# Tuning a minibinder against a bacterial ACT domain protein

The target was a bacterial ACT domain-containing protein, and the starting design was a minibinder of 89 residues.

Target sequence: MAKDLTIHLGDHPGSLAKVGEALGKAGVNIDGICGVTVQGKGVIHILVADAAKARRALEANHIDVAKETDVVVLEVEDRPGVLGNVARRLANAGVNLHIAYLATSSKLVVAADDLEKARAAVEAKKPA

Starting design: SAALERRIERAVDAAMARFREARREHGVDDEEGERFLADALRAFLAQVARNGRPIAFNLPLVGEDGHTYMFRFEISPGAARLKRVDRIS

Predicted complex (target, then binder):
């Protein structure tokens, strides 16, 4: 199961650089990142290939991992409107979407309350 | 090295200029988003310079119209490119 790590950044410059440095020193690849600001504080979501290794590297450098979340990684055609289309499909299927962003190579990262339903909703258009 | 740092800063400056243009085009006025993005680009340009593995960076920001826009960057050695801005709400 692919994993996304949630990290709450400090209010000081260089917080995100510390994350990149810790993971880089440990040889942990980052395949995609979504960053948000909430009430002036940065929060990042990171798709990593090895969540256990990533968590160890971050914690060894005094960076707390707030959450480790199971995700599905779906191949999509990366065209204008792709994220809006996915959000609408999930809403129509009654799936509560928590995280959605694109990683490298047109891979869509999705965290939702029902991952198998999310996959089915995104992939439903295959012709017979 | 000092040469690498200069290349990173040039790449950050170019990407930030493009971001500011795109932000204006979508009516997004978010100073913290700008500072956050610059910090992220600097950090990940340095990482990509060391390991050569490109990173997709996604920055959702709320515009003055109340809609959310995903500013999508591709970070590669020596360059950060605004690939597209997608409206997601």
């Amino acid at each position: 199961m692919a994993k996304d790590l949630t990290i709450h950044l400090g209010d000081h410059p260089g917080s995100l650089a510390k994350v990149g440095e810790a993971l880089g020193k440990a040889g942990v690849n980052i395949d995609g990142i979504c960053g948000v600001t909430v009430q002036g504080k940065g929060v990042i979501h990171i798709l990593v290939a090895d969540a256990a290794k990533a968590r160890r590297a971050l914690e060894a450098n005094h960076i707390d991992v707030a959450k480790e979340t199971d995700v599905v990684v779906l191949e999509v055609e990366d065209r204008p409107g792709v994220l809006g289309n996915v959000a609408r499909r999930l809403a129509n299927a009654g799936v509560n979407l928590h995280i959605a962003y694109l990683a490298t190579s047109s891979k869509l990262v999705v965290a939702a309350d029902d991952l198998e339903k999310a996959r089915a909703a995104v992939e439903a258009k295959k012709p017979a | 090295s000092a040469a690498l740092e200069r290349r990173i800063e040039r790449a950050v400056d170019a990407a930030m200029a493009r971001f500011r243009e795109a932000r204006r085009e979508h009516g997004v006025d978010d100073e913290e988003g700008e500072r956050f993005l610059a910090d992220a680009l600097r950090a990940f340009l340095a990482q990509v310079a060391r390991n050569g593995r490109p990173i997709a960076f996604n920055l959702p920001l709320v515009g003055e119209d109340g809609h959310t826009y995903m500013f999508r960057f591709e970070i590669s050695p020596g360059a950060a490119r605004l690939k597209r801005v997608d409206r997601i709400s």

All structures here were computed, and every change in binding reflects how a structure prediction model rated the variant's interface, with nothing measured.

The binder's first strand paired with the target backbone at Ile33 and Gly35. Its second helix lay alongside, presenting Phe36, Ala43, Phe44 and Gln47 to a surface that included target Leu9, Leu16, Gly20 and Ile33. Its second and third strands reached target Leu102 and the region from Asp78 to Leu83.

Each trial mutated the binder and compared it with the reference, the best design up to that point.

## Trial 1: F57E

Binder Phe57, in the first strand, rested against target Ile33. Replacing it with glutamate was predicted to impair binding severely. The model could no longer place the binder with confidence, so the new contacts were unknown. A charge was probably poorly suited to this nonpolar site.

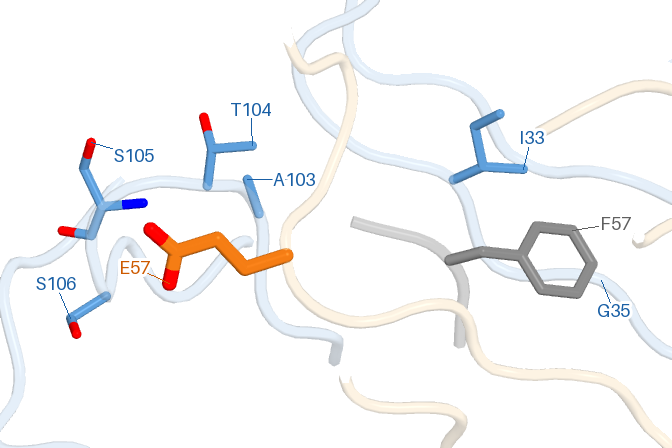
F57E overlaid on the earlier pose near target Ile33 and Gly35, with the old side chain gray, the new one orange and target residues blue. Only one of the repeated predictions is pictured each time, with dashes for its possible hydrogen bonds; the discussion ignores those that don't recur across predictions.

## Trial 2: N58Q

In the same strand, Asn58 paired with the backbone of target Ile33 and Gly35, made further hydrogen bonds to the Ile33 and Leu102 backbones, and touched Cys34 and Tyr101. The glutamine variant scored far below the reference. Strand pairing and the Leu102 bond survived, but the side-chain bond to Ile33 and the Cys34 contact disappeared. Asparagine's shorter reach seemed to suit bridging these two target segments.

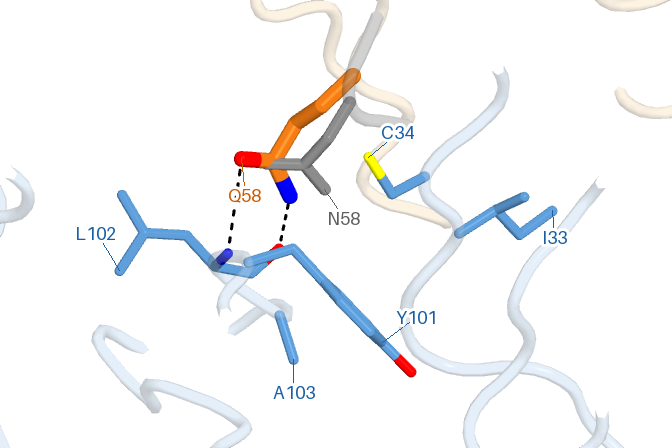
N58Q with target Ile33, Cys34, Tyr101 and Leu102.

## Trial 3: A56G

Ala56, also in the first strand, paired with target Ile33 and leaned on Ala103 and Thr104. With glycine there, predicted binding was reduced. The backbone bond remained, but the packing vanished. Losing the methyl group probably left a gap and made the strand more flexible.

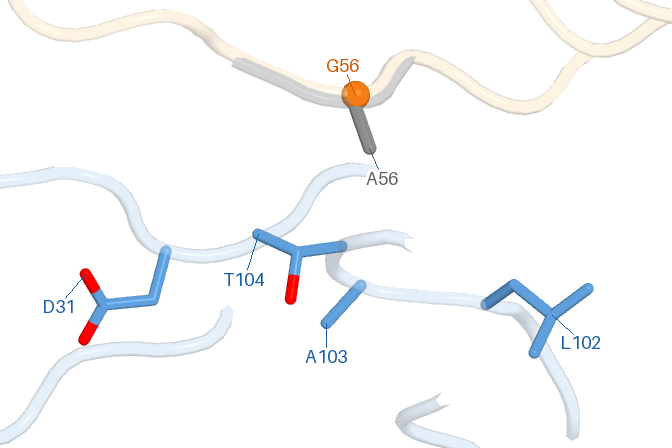
A56G beside target Ala103 and Thr104.

## Trial 4: E32G

Glu32, in the second helix, touched target Gly40 and hydrogen-bonded to its backbone. Mutation to glycine left predicted binding essentially unchanged. Gly32 made no consistent target contact, suggesting that the original bond contributed little.

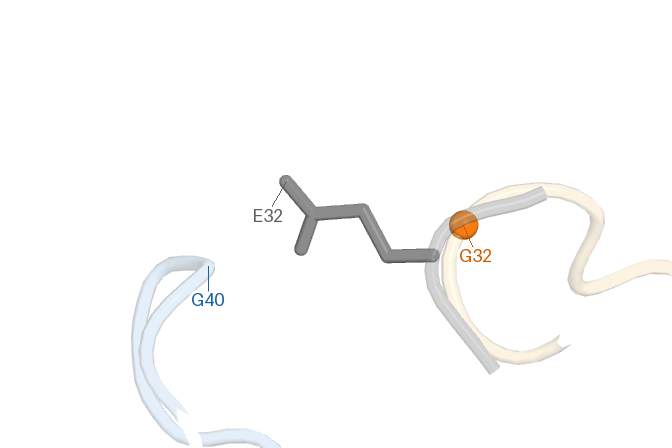
E32G near target Gly40.

## Trial 5: R84Q

Arg84, in the third strand, formed a salt bridge with target Asp78, bonded to the Asp78 and Arg79 backbones, and lay against both residues and Pro80. The glutamine variant scored above the reference and replaced it.

Gln84 kept only the Pro80 contact. However, binder Asp86 no longer sat near the like charge of target Asp78 and bonded to the Gly81 backbone, while binder Ala56 gained a backbone bond to target Asp31. The smaller residue may have allowed a better overall fit, outweighing the lost salt bridge.

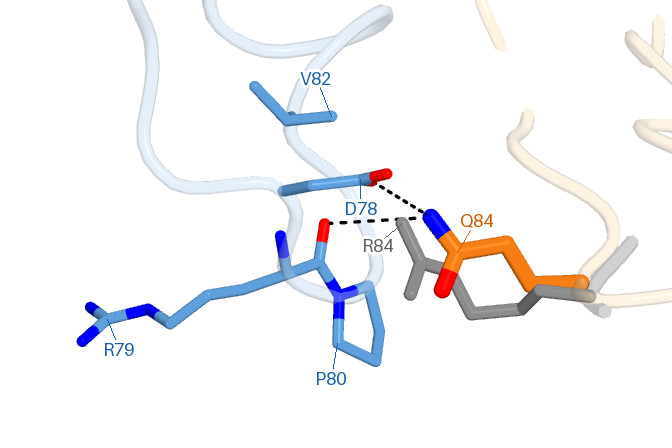
R84Q with target Asp78, Arg79 and Pro80.

## Trial 6: E32G

In the reference now carrying Gln84, Glu32 still bonded to the backbone of target Gly40. Glycine was tried again, and predicted binding stayed about level. Gly32 only grazed target Thr37, supporting the view that this glutamate was dispensable.

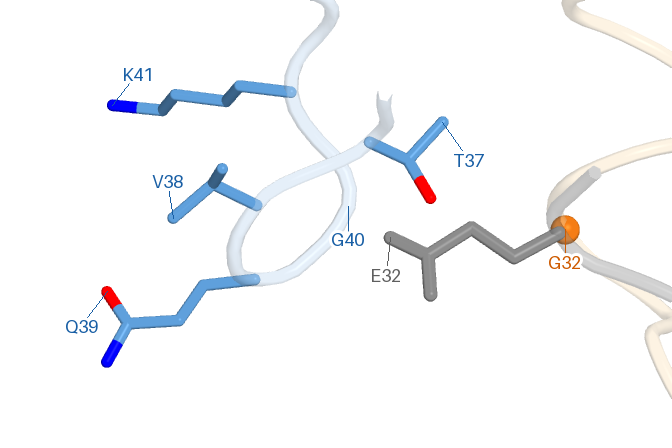
E32G near target Thr37 and Gly40.

## Trial 7: Q47Y

Gln47, in the second helix, rested on target Gly20. Tyrosine was predicted to improve binding, and this variant became the reference.

Tyr47 covered target Gly20, Leu23, Gly24 and Ile30 and hydrogen-bonded to the Val28 and Ile30 backbones. Binder Arg50 also gained contact with target Gly24 and Lys25, although the binder's bonds to target Asp31 were lost. Glycines leave room on a helix surface, and the ring probably filled it while the hydroxyl reached the backbone beyond.

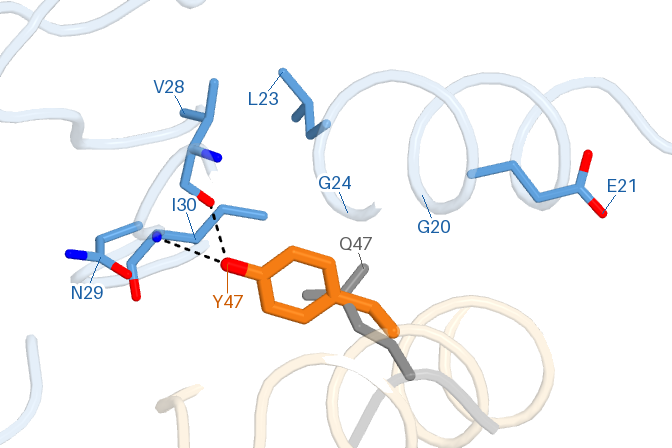
Q47Y with target Gly20, Leu23, Gly24, Val28 and Ile30.

## Trial 8: D39N

Asp39, in the second helix, brushed target Leu16. Changing it to asparagine made no appreciable difference to predicted binding. Asn39 touched target Pro13 and Leu16 only lightly, so the charge appeared unimportant here.

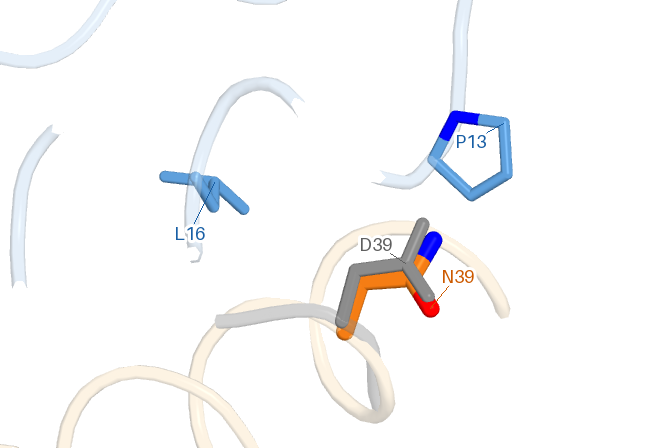
D39N near target Pro13 and Leu16.

## Trial 9: D39L and F57W

Asp39, marginally in contact with target Leu16, became leucine, while Phe57, lying on target Ile33 and Gly35, became tryptophan. The pair scored level with the reference. Leu39 met target Pro13, and Trp57 extended the old contacts to Ile44. A larger aromatic seemed acceptable at 57, though the two effects could have offset each other.

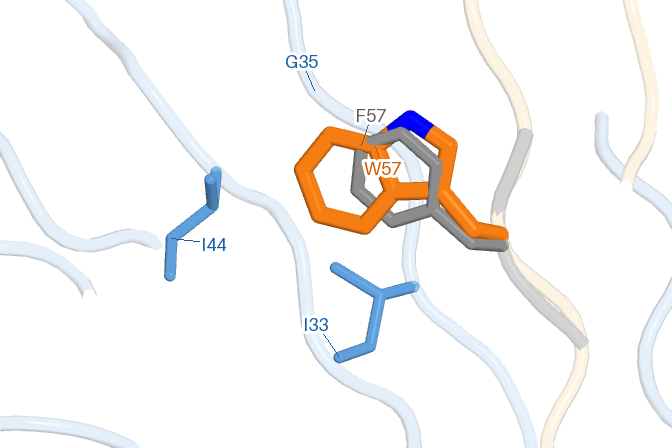
F57W with target Ile33, Gly35 and Ile44.

## Trial 10: F36R

From the second helix, Phe36 nestled among target Leu9, Leu16, Gly35, Thr37, Gly42 and Ile44. Arginine was predicted to impair binding. It hydrogen-bonded to the target's Gly40 backbone but gave up the ring's packing, apparently a poor exchange in a largely hydrophobic pocket.

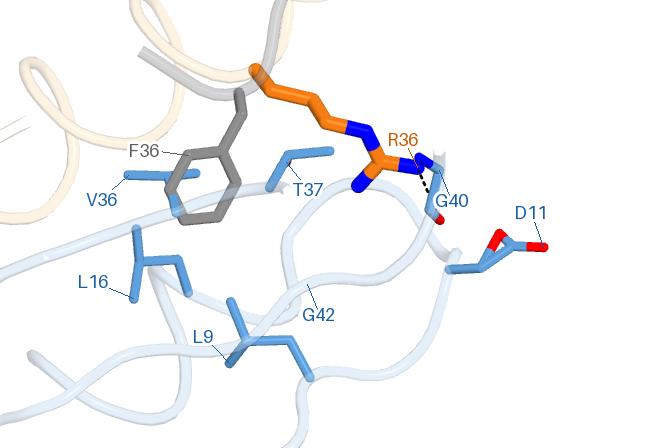
F36R with target Leu9, Leu16, Thr37, Gly40 and Gly42.

## Trial 11: N58V and Q84M

Asn58, which linked the target's Ile33 and Leu102 backbones, became valine, and Gln84, resting on target Pro80, became methionine. Predicted binding was reduced. Val58 retained strand pairing and packing but could form no side-chain hydrogen bonds, while Met84 spread over target Asp78, Arg79 and Pro80. The lost bonds were a plausible cause, consistent with N58Q, but neither mutation was tested alone.

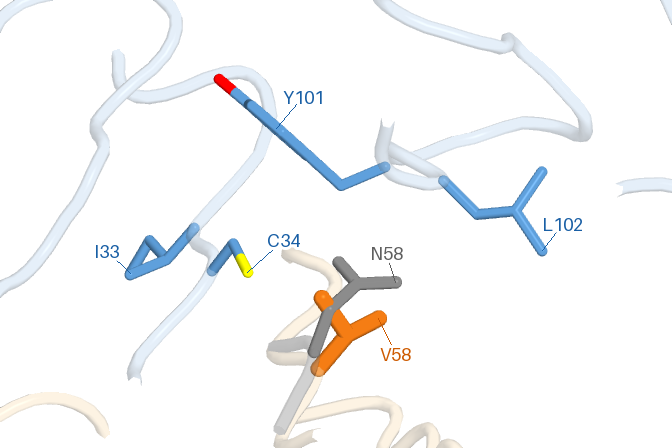
N58V with target Ile33, Cys34, Tyr101 and Leu102.

## Trial 12: L59Y

Leu59, in the first strand, made only glancing contact with target Gly35. With tyrosine, predicted binding was about the same. The ring reached Gly35 just as faintly, so its bulk apparently added little to the interface.

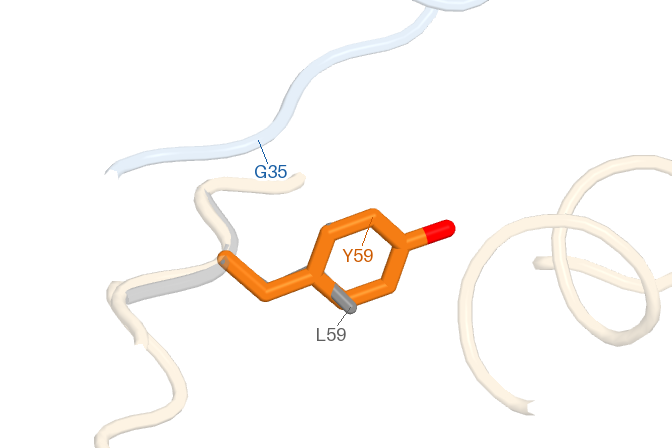
L59Y near target Gly35.

## Trial 13: D39E and A40K

Asp39 and Ala40, neighbours in the second helix that each skimmed target Leu16, became glutamate and lysine. The variant scored far below the reference. Lys40 pressed against Leu16, Glu39 grazed target Pro13 and Gly14, and binder Phe36 lost contact with target Leu9, Leu16 and Gly35. A long, charged residue at 40 may have crowded the hydrophobic patch, although a role for Glu39 could not be excluded.

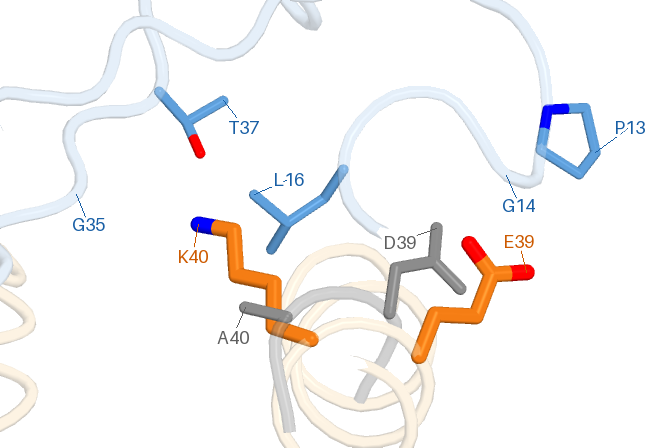
D39E and A40K near target Pro13, Gly14 and Leu16.

## Trial 14: A56V

Ala56 paired with target Ile33 and touched Ala103. Valine left predicted binding unchanged. It preserved the pairing and contacted target Leu102, Ala103 and Thr104. Taken with A56G, this suggested that a small side chain was useful and sufficient.

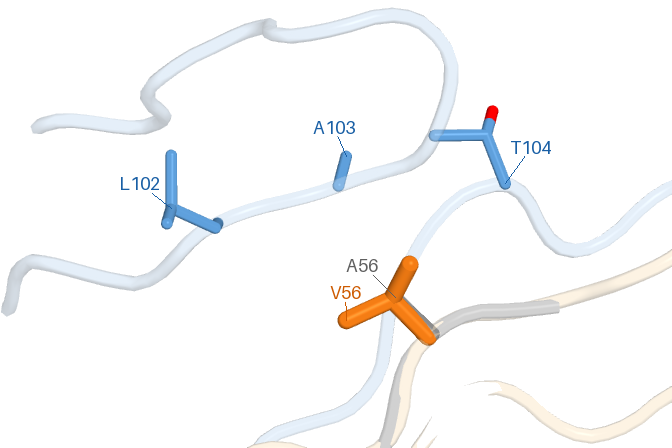
A56V with target Leu102, Ala103 and Thr104.

## Trial 15: R72Q

Arg72, in the second strand, formed a salt bridge with target Asp78 and lay against Leu102. The glutamine variant scored on a par with the reference. Gln72 kept only the Leu102 contact, implying that the salt bridge was expendable.

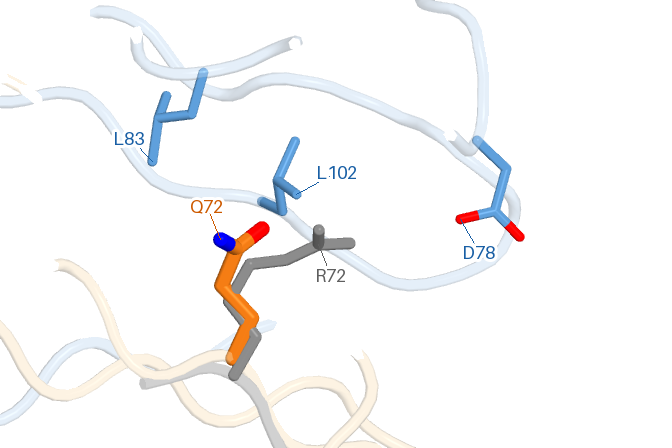
R72Q with target Asp78 and Leu102.

## Trial 16: I55L and R72T

Ile55, in the first strand, touched target Ile30 and became leucine. Arg72, which met target Asp78 and Leu102, became threonine. Predicted binding was improved, and both mutations entered the reference.

Leu55 contacted target Ile30, Asp31 and Ile33, while Thr72 kept Leu102 without the salt bridge. Binder Arg53 and Ala56 regained their bonds to target Asp31, and binder Asn58 settled against Leu102. The strand may have seated more snugly, but the gain could not be assigned to either mutation alone.

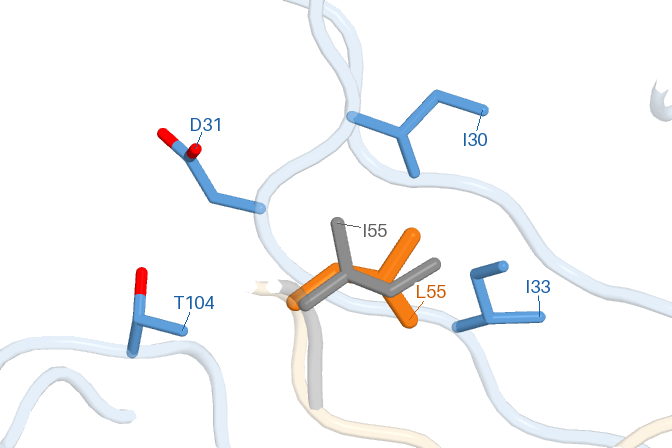
I55L with target Ile30, Asp31 and Ile33.

## Trial 17: D86S

Asp86, in the third strand, touched target Gly81 and Leu83 and bonded to their backbones. Serine had little effect on predicted binding. It lost those bonds and only skimmed the loop and adjoining helix, suggesting that the bonds mattered little.

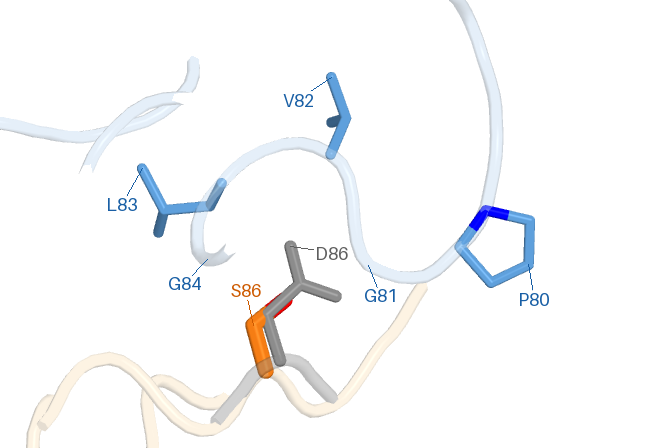
D86S near target Gly81, Leu83 and Gly84.

## Trial 18: V62E and K83R

Val62, a first-strand residue with no persistent target contact, became glutamate. Lys83, salt-bridged from the third strand to target Asp78, became arginine. Together they left predicted binding unchanged. Glu62 stayed clear of the target, while Arg83 kept the bridge, touched target Leu102 and bonded to the Ala103 backbone. The contacts did not explain the absence of a gain.

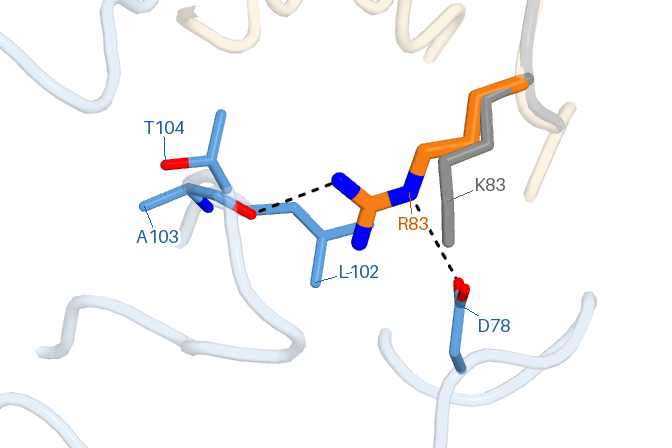
K83R with target Asp78, Leu102 and Ala103.

## Trial 19: K83Q

Lys83, paired with target Asp78, was next changed to glutamine. The variant scored about the same as the reference. Gln83 scarcely reached Asp78, so this salt bridge also appeared optional.

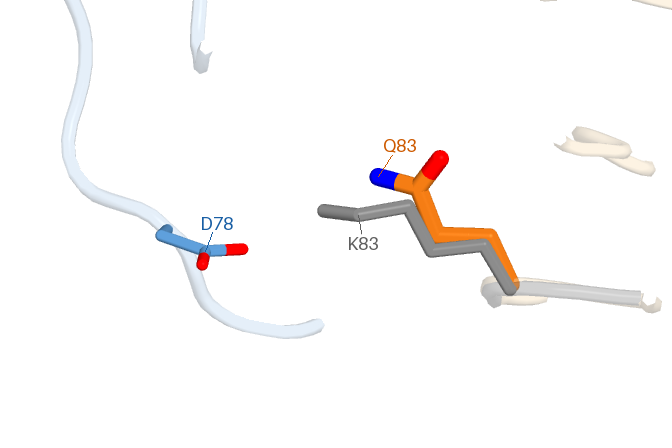
K83Q near target Asp78.

## The final design and the target's preferences

The best design came from trial 16 and carried Q47Y, I55L, R72T and R84Q. It scored far above the starting design, with a confidently predicted interface.

Final design: SAALERRIERAVDAAMARFREARREHGVDDEEGERFLADALRAFLAYVARNGRPLAFNLPLVGEDGHTYMFTFEISPGAARLKQVDRIS

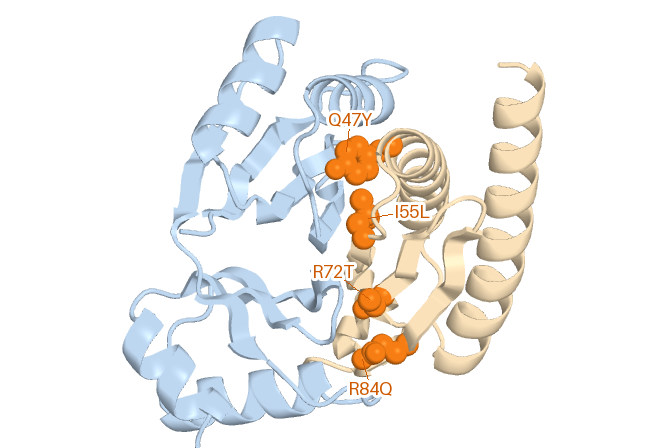
The final complex, with the target pale blue, the binder pale orange and side chains that differ from the start as orange spheres.

The predictions favored a binder strand paired along target Asp31 to Gly35. On that strand, they favored a small side chain at 56, an aromatic at 57, and asparagine at 58 to link the target's Ile33 and Leu102 backbones. On the helix, they favored Phe36 in the pocket by target Leu9 and Leu16, and Tyr47 across the glycine-rich surface near target Gly24. Leu55 and Thr72 helped as a pair.

Salt bridges to target Asp78 earned little in the models, and glutamine was preferred to arginine at 84. Binder positions 32, 39, 59, 83 and 86 each tolerated a substitution. The predictions argued against Arg36 or Glu57 in the hydrophobic sites, glycine at 56, replacing Asn58, and placing Glu39 and Lys40 together beside target Leu16.